# Design review: a minibinder against a VapC family toxin

## The starting design and how it sits

The target is a VapC family toxin from an actinomycete type II toxin-antitoxin system, possibly a single domain of it. The binder is a 92-residue miniprotein.

Target sequence: MTRFVVDSGAVLRLVETSAEVSSAHELLAPTLLRSQMLSALHEAVHRGDLSVDAGRERLGRVGRLPIRLLGAT

Starting design: MEKFNILFIEGDKFVIYEADMSEEEAVEFFKRIMRKKHERNQAYFKSLREQFEKRGIKSKIFEKIYESVENGDDDFTDEERSEVYDLLILLV

The two are predicted to dock like this:
């Protein structure tokens, strides 16, 4: 199993491209990833880079990605 | 020790850096690399909080997320995050 540590930029690109994550891979991120994705998507909508509906859809895709969150302390 | 690949974006490309560390070391390493983004995210949510105050908007769910960002914790659900997203769309 190959482990990837991802940040909000990498995750945004994954959901933007609809990339599939192989079952042979594990995605890991700090617990703040979820709020960073929220701010990144809201900022993109505010800039006009995404529609409101596109931003909402991408937020949902982030929630469905198999990301293990690390570091709750 | 475990193998990790650190995946980040340069321009339009994924870039992979291979590291060999424990899970605890990976968390601390990632926090260090992400410190600037973390600080920017905290400032962003602080600005949003100020905008809500100006408009007289009160949201318990937003305050929960704000505290999670301040503490580096993740204590909210996908539904709560979606609810705040819809509220944030109202900001200019």
């Amino acid at each position: 199993m190959t482990r990837f540590v991802v940040d909000s930029g990498a995750v945004l690109r994954l959901v933007e491209t609809s990339a599939e994550v192989s079952s042979a891979h594990e995605l890991l991120a700090p617990t703040l990833l979820r709020s960073q994705m929220l701010s990144a998507l809201h900022e993109a909508v505010h800039r006009g880079d995404l529609s409101v509906d596109a931003g909402r859809e991408r937020l949902g895709r982030v929630g469905r990605l198999p990301i293990r969150l690390l570091g709750a302390t | 020790m475990e193998k990790f690949n650190i995946l980040f974006i340069e321009g339009d490309k994924f870039v992979i850096y291979e590291a060999d560390m424990s899970e605890e070391e990976a968390v601390e390493f990632f926090k260090r690399i992400m410190r600037k983004k973390h600080e920017r995210n905290q400032a962003y949510f602080k600005s949003l909080r100020e905008q809500f105050e100006k408009r007289g908007i009160k949201s318990k769910i937003f305050e929960k997320i704000y505290e999670s960002v301040e503490n580096g914790d993740d204590d909210f659900t996908d539904e709560e995050r979606s609810e705040v997203y819809d509220l944030l769309i109202l900001l200019v």

All structures and binding outcomes here are computed, and none has been measured.

The binder's first strand pairs with the target strand at Arg3 and Val5. Its first helix runs past target Asp7, Pro30 and Leu32, then along the helix carrying Ser35 to Glu43. A binder loop containing Asp74 and Phe76 lies against target Arg34, and the third helix sets Tyr85 among target Leu38, Gly55, Arg56 and Leu59.

## The paired strand and the helical face

L7I is predicted to be harmless, with no clear gain. Binder Leu7 touches target Val6 and Ala10, whereas isoleucine touches target Phe4, keeps the backbone pairing with Val5 and extends it to Asp7. Either aliphatic side chain seems to suit this strand. The starting design remains the best design so far.

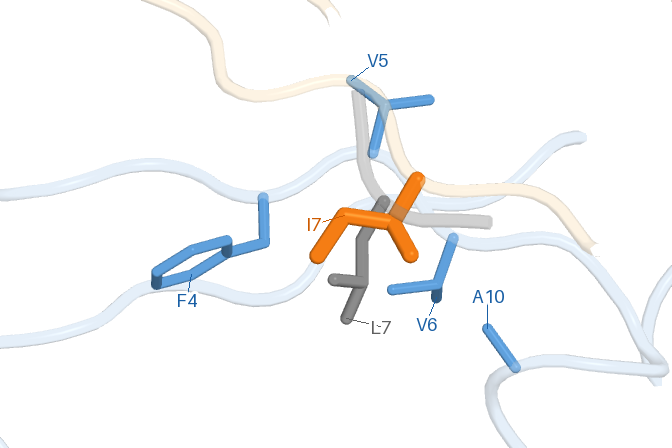
L7I is shown near target Phe4, Val5, Val6 and Ala10, with the old side chain gray, the new one orange and target residues blue. Dashes in these pictures mark polar contacts in a single prediction; the text goes by what most predictions agree on, which may be fewer bonds.

I16D + Y44S + Y85R + L88M is predicted to bind worse and is dropped. The variant cannot be placed reliably on the target. Binder Tyr44, Tyr85 and Leu88 previously lay against the target's helices, while Ile16 only grazed its Phe4. An arginine beside target Arg56 could be unfavorable, but no mutation is isolated.

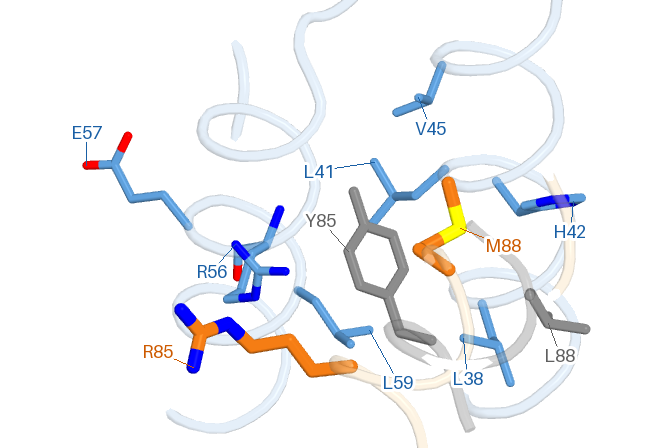
Y85R + L88M is overlaid on the earlier design's pose, near target Leu38, His42, Arg56 and Leu59.

N5E + N41Y + F76W + Y85H is also predicted to bind worse, again without a dependable pose. The original side chains include binder Asn41, which hydrogen bonds to target Ser35 and Ser39, and Phe76, which rests on target Arg34 and Ser35. Larger rings may fit poorly there, though the mutations at binder positions 5 and 85 could equally be responsible.

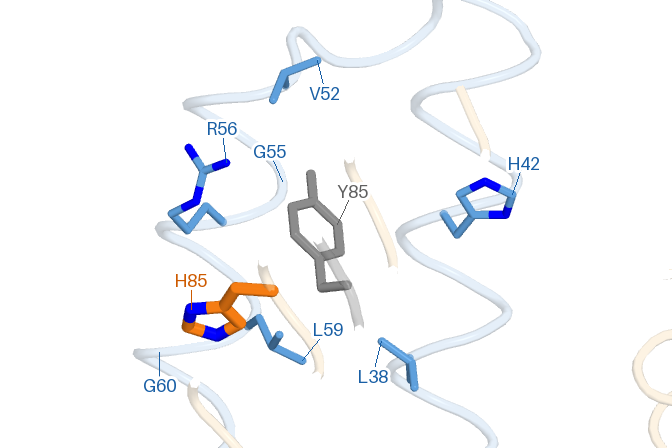
Y85H is overlaid on the earlier design's pose, among target Leu38, Gly55, Arg56 and Leu59.

## Around target Arg34 and Leu38

For D78Q, the prediction is harmless but no better, so it is not kept. Binder Asp78 hardly reaches the target, while glutamine hydrogen bonds to the backbone of target Gly60 and touches Gly63. Binder Asp74 meanwhile trades its salt bridge with target Arg34 for backbone hydrogen bonds. The changes may simply cancel.

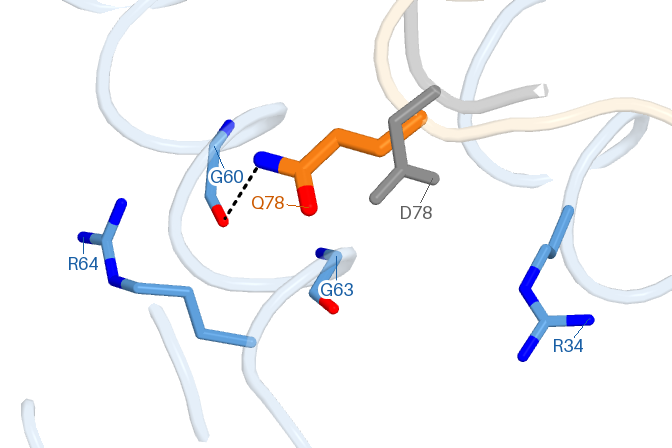
D78Q is shown with target Arg34, Gly60 and Gly63.

I65S is predicted to be harmful. Binder Ile65, in the second helix, only brushes target Leu38, yet the serine variant has no reliable pose. So little contact does not explain the result; isoleucine may instead support the binder's own fold.

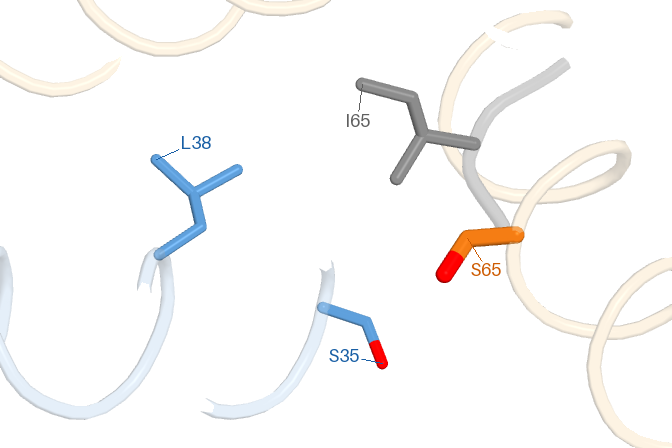
I65S is shown near target Ser35 and Leu38.

## The pocket between target Leu38 and Leu59

F14W + F30M + Y85F + D86E is predicted to bind better and becomes the best design so far. Binder Trp14 retains contact with target Ala10 and Arg13, and Met30 with target Val5 through Asp7 and Pro30. The longer Glu86 keeps the salt bridge to target Arg56 and also lies against it.

Binder Phe85 gives up tyrosine's hydrogen bonds to the target backbone but adds contact with target Leu41 and His42. A nonpolar ring plausibly suits this leucine-lined pocket, although the credit belongs to the set as a whole.

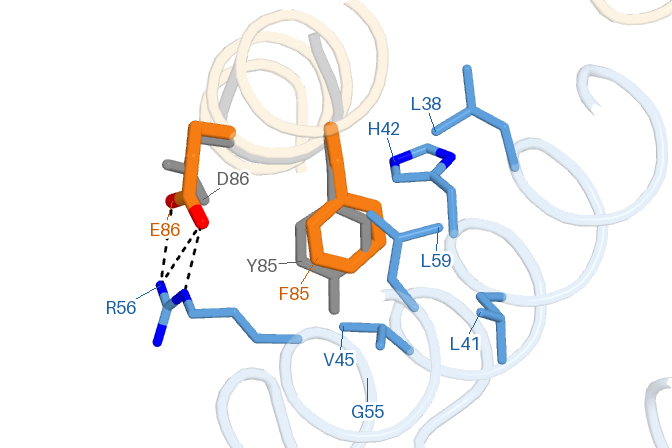
Y85F + D86E is shown with target Leu38, Leu41, His42, Arg56 and Leu59.

## Beside target His42 and Glu43

L48E is predicted to be helpful and is carried forward. Both side chains make only glancing contact with target His42, so direct contacts do not explain the gain. Elsewhere, binder Arg81 hydrogen bonds to the backbone of target Arg34 and no longer holds its charge close to that arginine's, which may contribute.

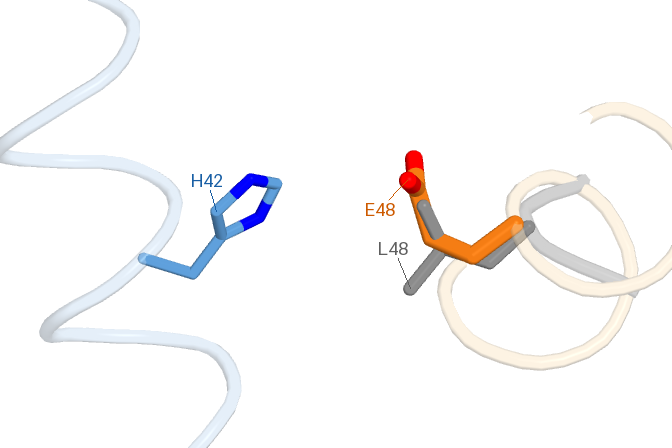
L48E is shown beside target His42.

With Y44D, the design is predicted to bind worse. Binder Tyr44 lies against target Ser39 and Glu43 and hydrogen bonds to His42. Aspartate loses those contacts and puts a negative charge near target Glu43, a likely source of repulsion. The L48E design remains the best design so far.

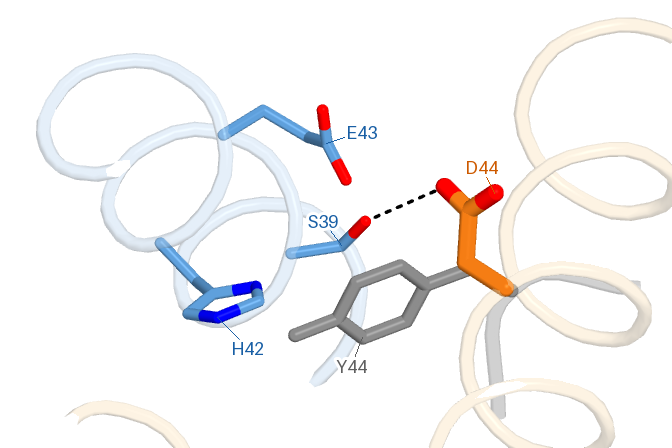
Y44D is shown with target Ser39, His42 and Glu43.

## The strand edge and the target's Arg34–Leu38 surface

E2Q + F4E + N41W + R81L is predicted to be harmful. Binder position 2 loses its salt bridge with target Arg3, and position 4 no longer rests on target Arg3, Val5 and Leu28. Binder Trp41 lacks asparagine's hydrogen bonds to the target serines, while Leu81 keeps its packing but loses the bond to target Arg34. The pose shifts and the strand pairing frays, with no single cause isolated.

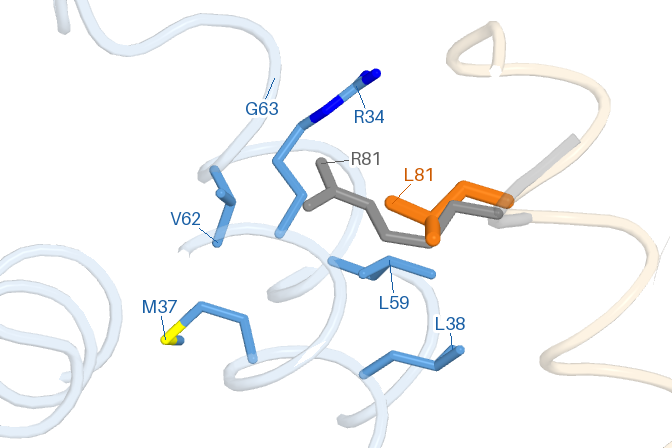
R81L is shown with target Arg34, Leu38 and Leu59.

E23Q + F45N + F76L + R81N is predicted to bind far worse, and no trustworthy pose emerges. It removes the charge with which binder Glu23 pairs with target Arg3 and Arg68. It also shrinks binder Phe45, Phe76 and Arg81, which together cover target Arg34, Ser35 and Leu38. Those losses probably compound.

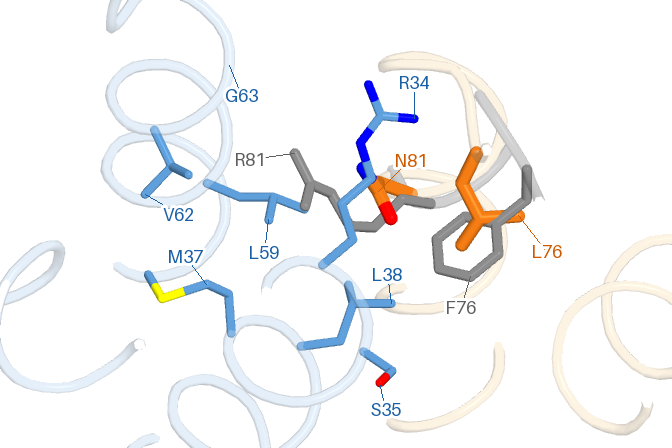
R81N + F76L is shown near target Arg34, Ser35, Leu38 and Leu59.

On its own, F76L is predicted to be harmful. Binder Phe76 lies against target Arg34 and Ser35, and its backbone hydrogen bonds to Arg34. Leucine makes no lasting contact, and neighboring binder Asp74 loses part of its hold. The ring may help seat the whole loop.

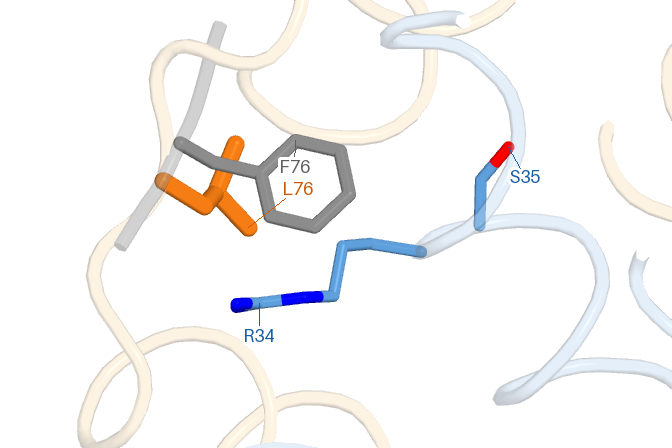
F76L is shown beside target Arg34 and Ser35.

F45I is likewise predicted to bind worse. Binder Phe45 reaches target Ser35 and Leu38, whereas isoleucine merely skims Ser39, and the binder loop also loses contacts. Hydrophobicity alone seems insufficient without the ring's reach.

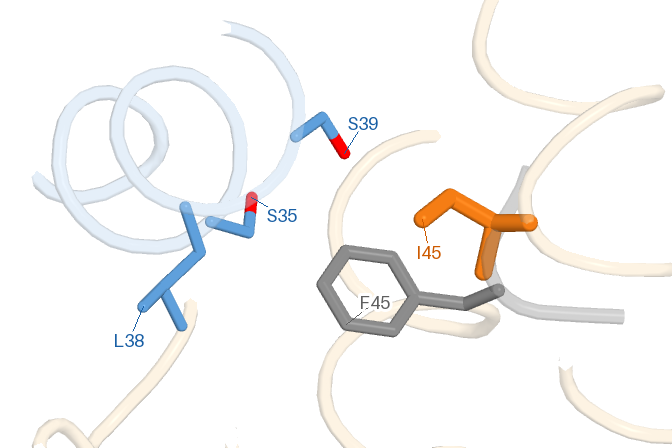
F45I is shown with target Ser35, Leu38 and Ser39.

The prediction for N41Q + G72A + D74E + F76I is worse binding. Binder Gln41 still hydrogen bonds to target Ser35 but not Ser39, and Ala72 loses glycine's faint contact. Binder Glu74 lets go of target Arg34, although Ile76 preserves phenylalanine's contacts. This polar network may depend on side-chain length, but the mutations cannot be separated.

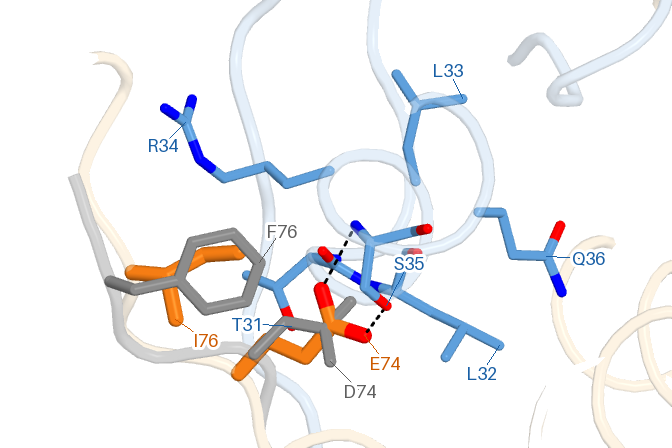
D74E + F76I is shown along target Thr31 to Gln36.

E2R + I6A + D74P + F85M is predicted to be harmful too. Binder Arg2 faces target Arg3 with like charge, and Ala6 nearly loses target Val5. Binder Pro74 retains only a backbone hydrogen bond to target Arg34, and Met85 misses target Leu38, Leu41 and His42. Any of these could matter, and the L48E design is still the best design so far.

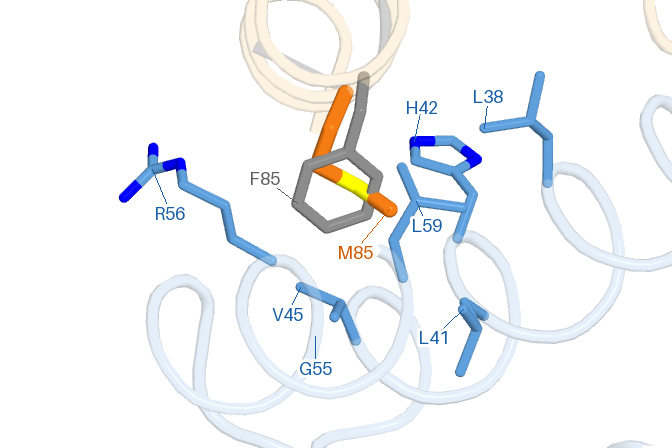
F85M is shown among target Leu38, Leu41, His42, Arg56 and Leu59.

## The binder's first helix along target Leu38 to Glu43

Y44L is predicted to bind far better and becomes the best design so far. Leucine keeps contact with target Glu43 but gives up tyrosine's contacts with Ser39 and His42. Binder Lys37 switches from a salt bridge with target Asp7 to a hydrogen bond with Ser8. These contacts do not explain so large a gain. A compact, uncharged side chain that favors a helix may sit more easily here than tyrosine or aspartate.

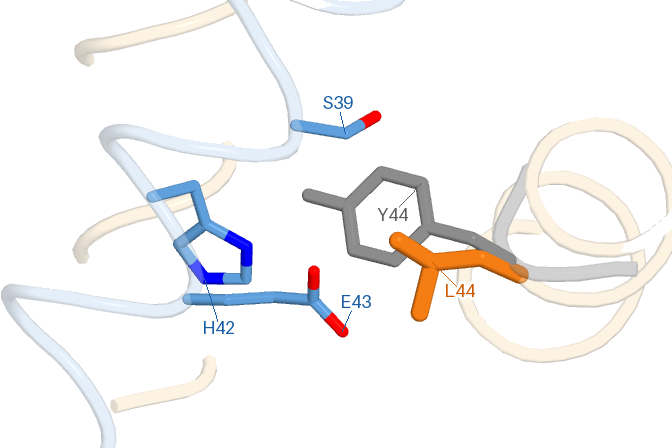
Y44L is shown with target Ser39, His42 and Glu43.

F45L, added to that design, is predicted to bind far worse and is discarded. Binder Phe45 touches target Leu38, while leucine holds no steady contact, and the bond from binder Lys37 to target Ser8 disappears. As with isoleucine, the smaller side chain apparently cannot span the gap.

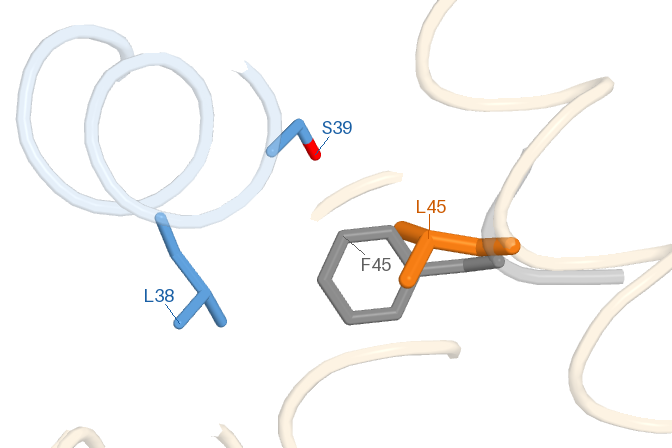
F45L is shown near target Leu38 and Ser39.

## The whole complex

The best design overall carries F14W + F30M + Y44L + L48E + Y85F + D86E. It is predicted to bind far better than the start, with a confidently modelled interface.

Final design: MEKFNILFIEGDKWVIYEADMSEEEAVEFMKRIMRKKHERNQALFKSEREQFEKRGIKSKIFEKIYESVENGDDDFTDEERSEVFELLILLV

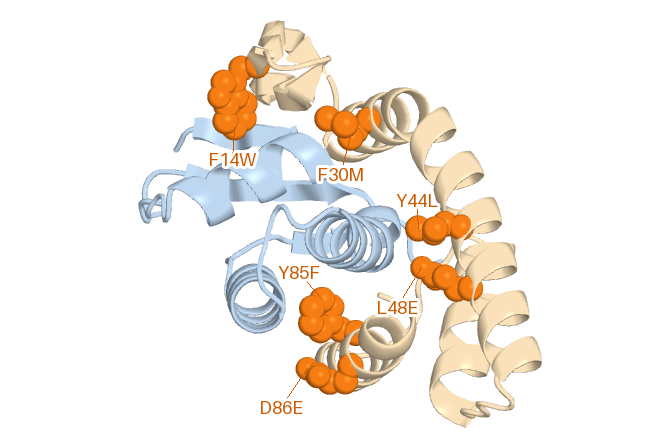
The final complex shows the target in pale blue, the binder in pale orange and the side chains that differ from the start as orange spheres.

## What this target wants

The predictions favor a binder that pairs a strand with target Arg3 to Asp7 and covers the helical surface around target Arg34 to Glu43. Single mutations give the clearest guidance: phenylalanine at binder positions 45 and 76, leucine at 44, glutamate at 48 and isoleucine retained at 65. Binder position 7 tolerates leucine or isoleucine, and 78 tolerates aspartate or glutamine.

Support is less direct where mutations came in groups. The favored design has Phe85 in the target's leucine-lined pocket, Phe4 against the target strand, and the short polar Asn41 and Asp74 at target Ser35. Its glutamates at 2, 23 and 86 meet target Arg3, Arg68 and Arg56, respectively.

The predictions argue against replacing binder Phe45 or Phe76 with smaller aliphatic side chains, making position 65 small and polar, or placing aspartate at 44 beside target Glu43. More tentatively, they disfavor positive charges facing the target's arginines.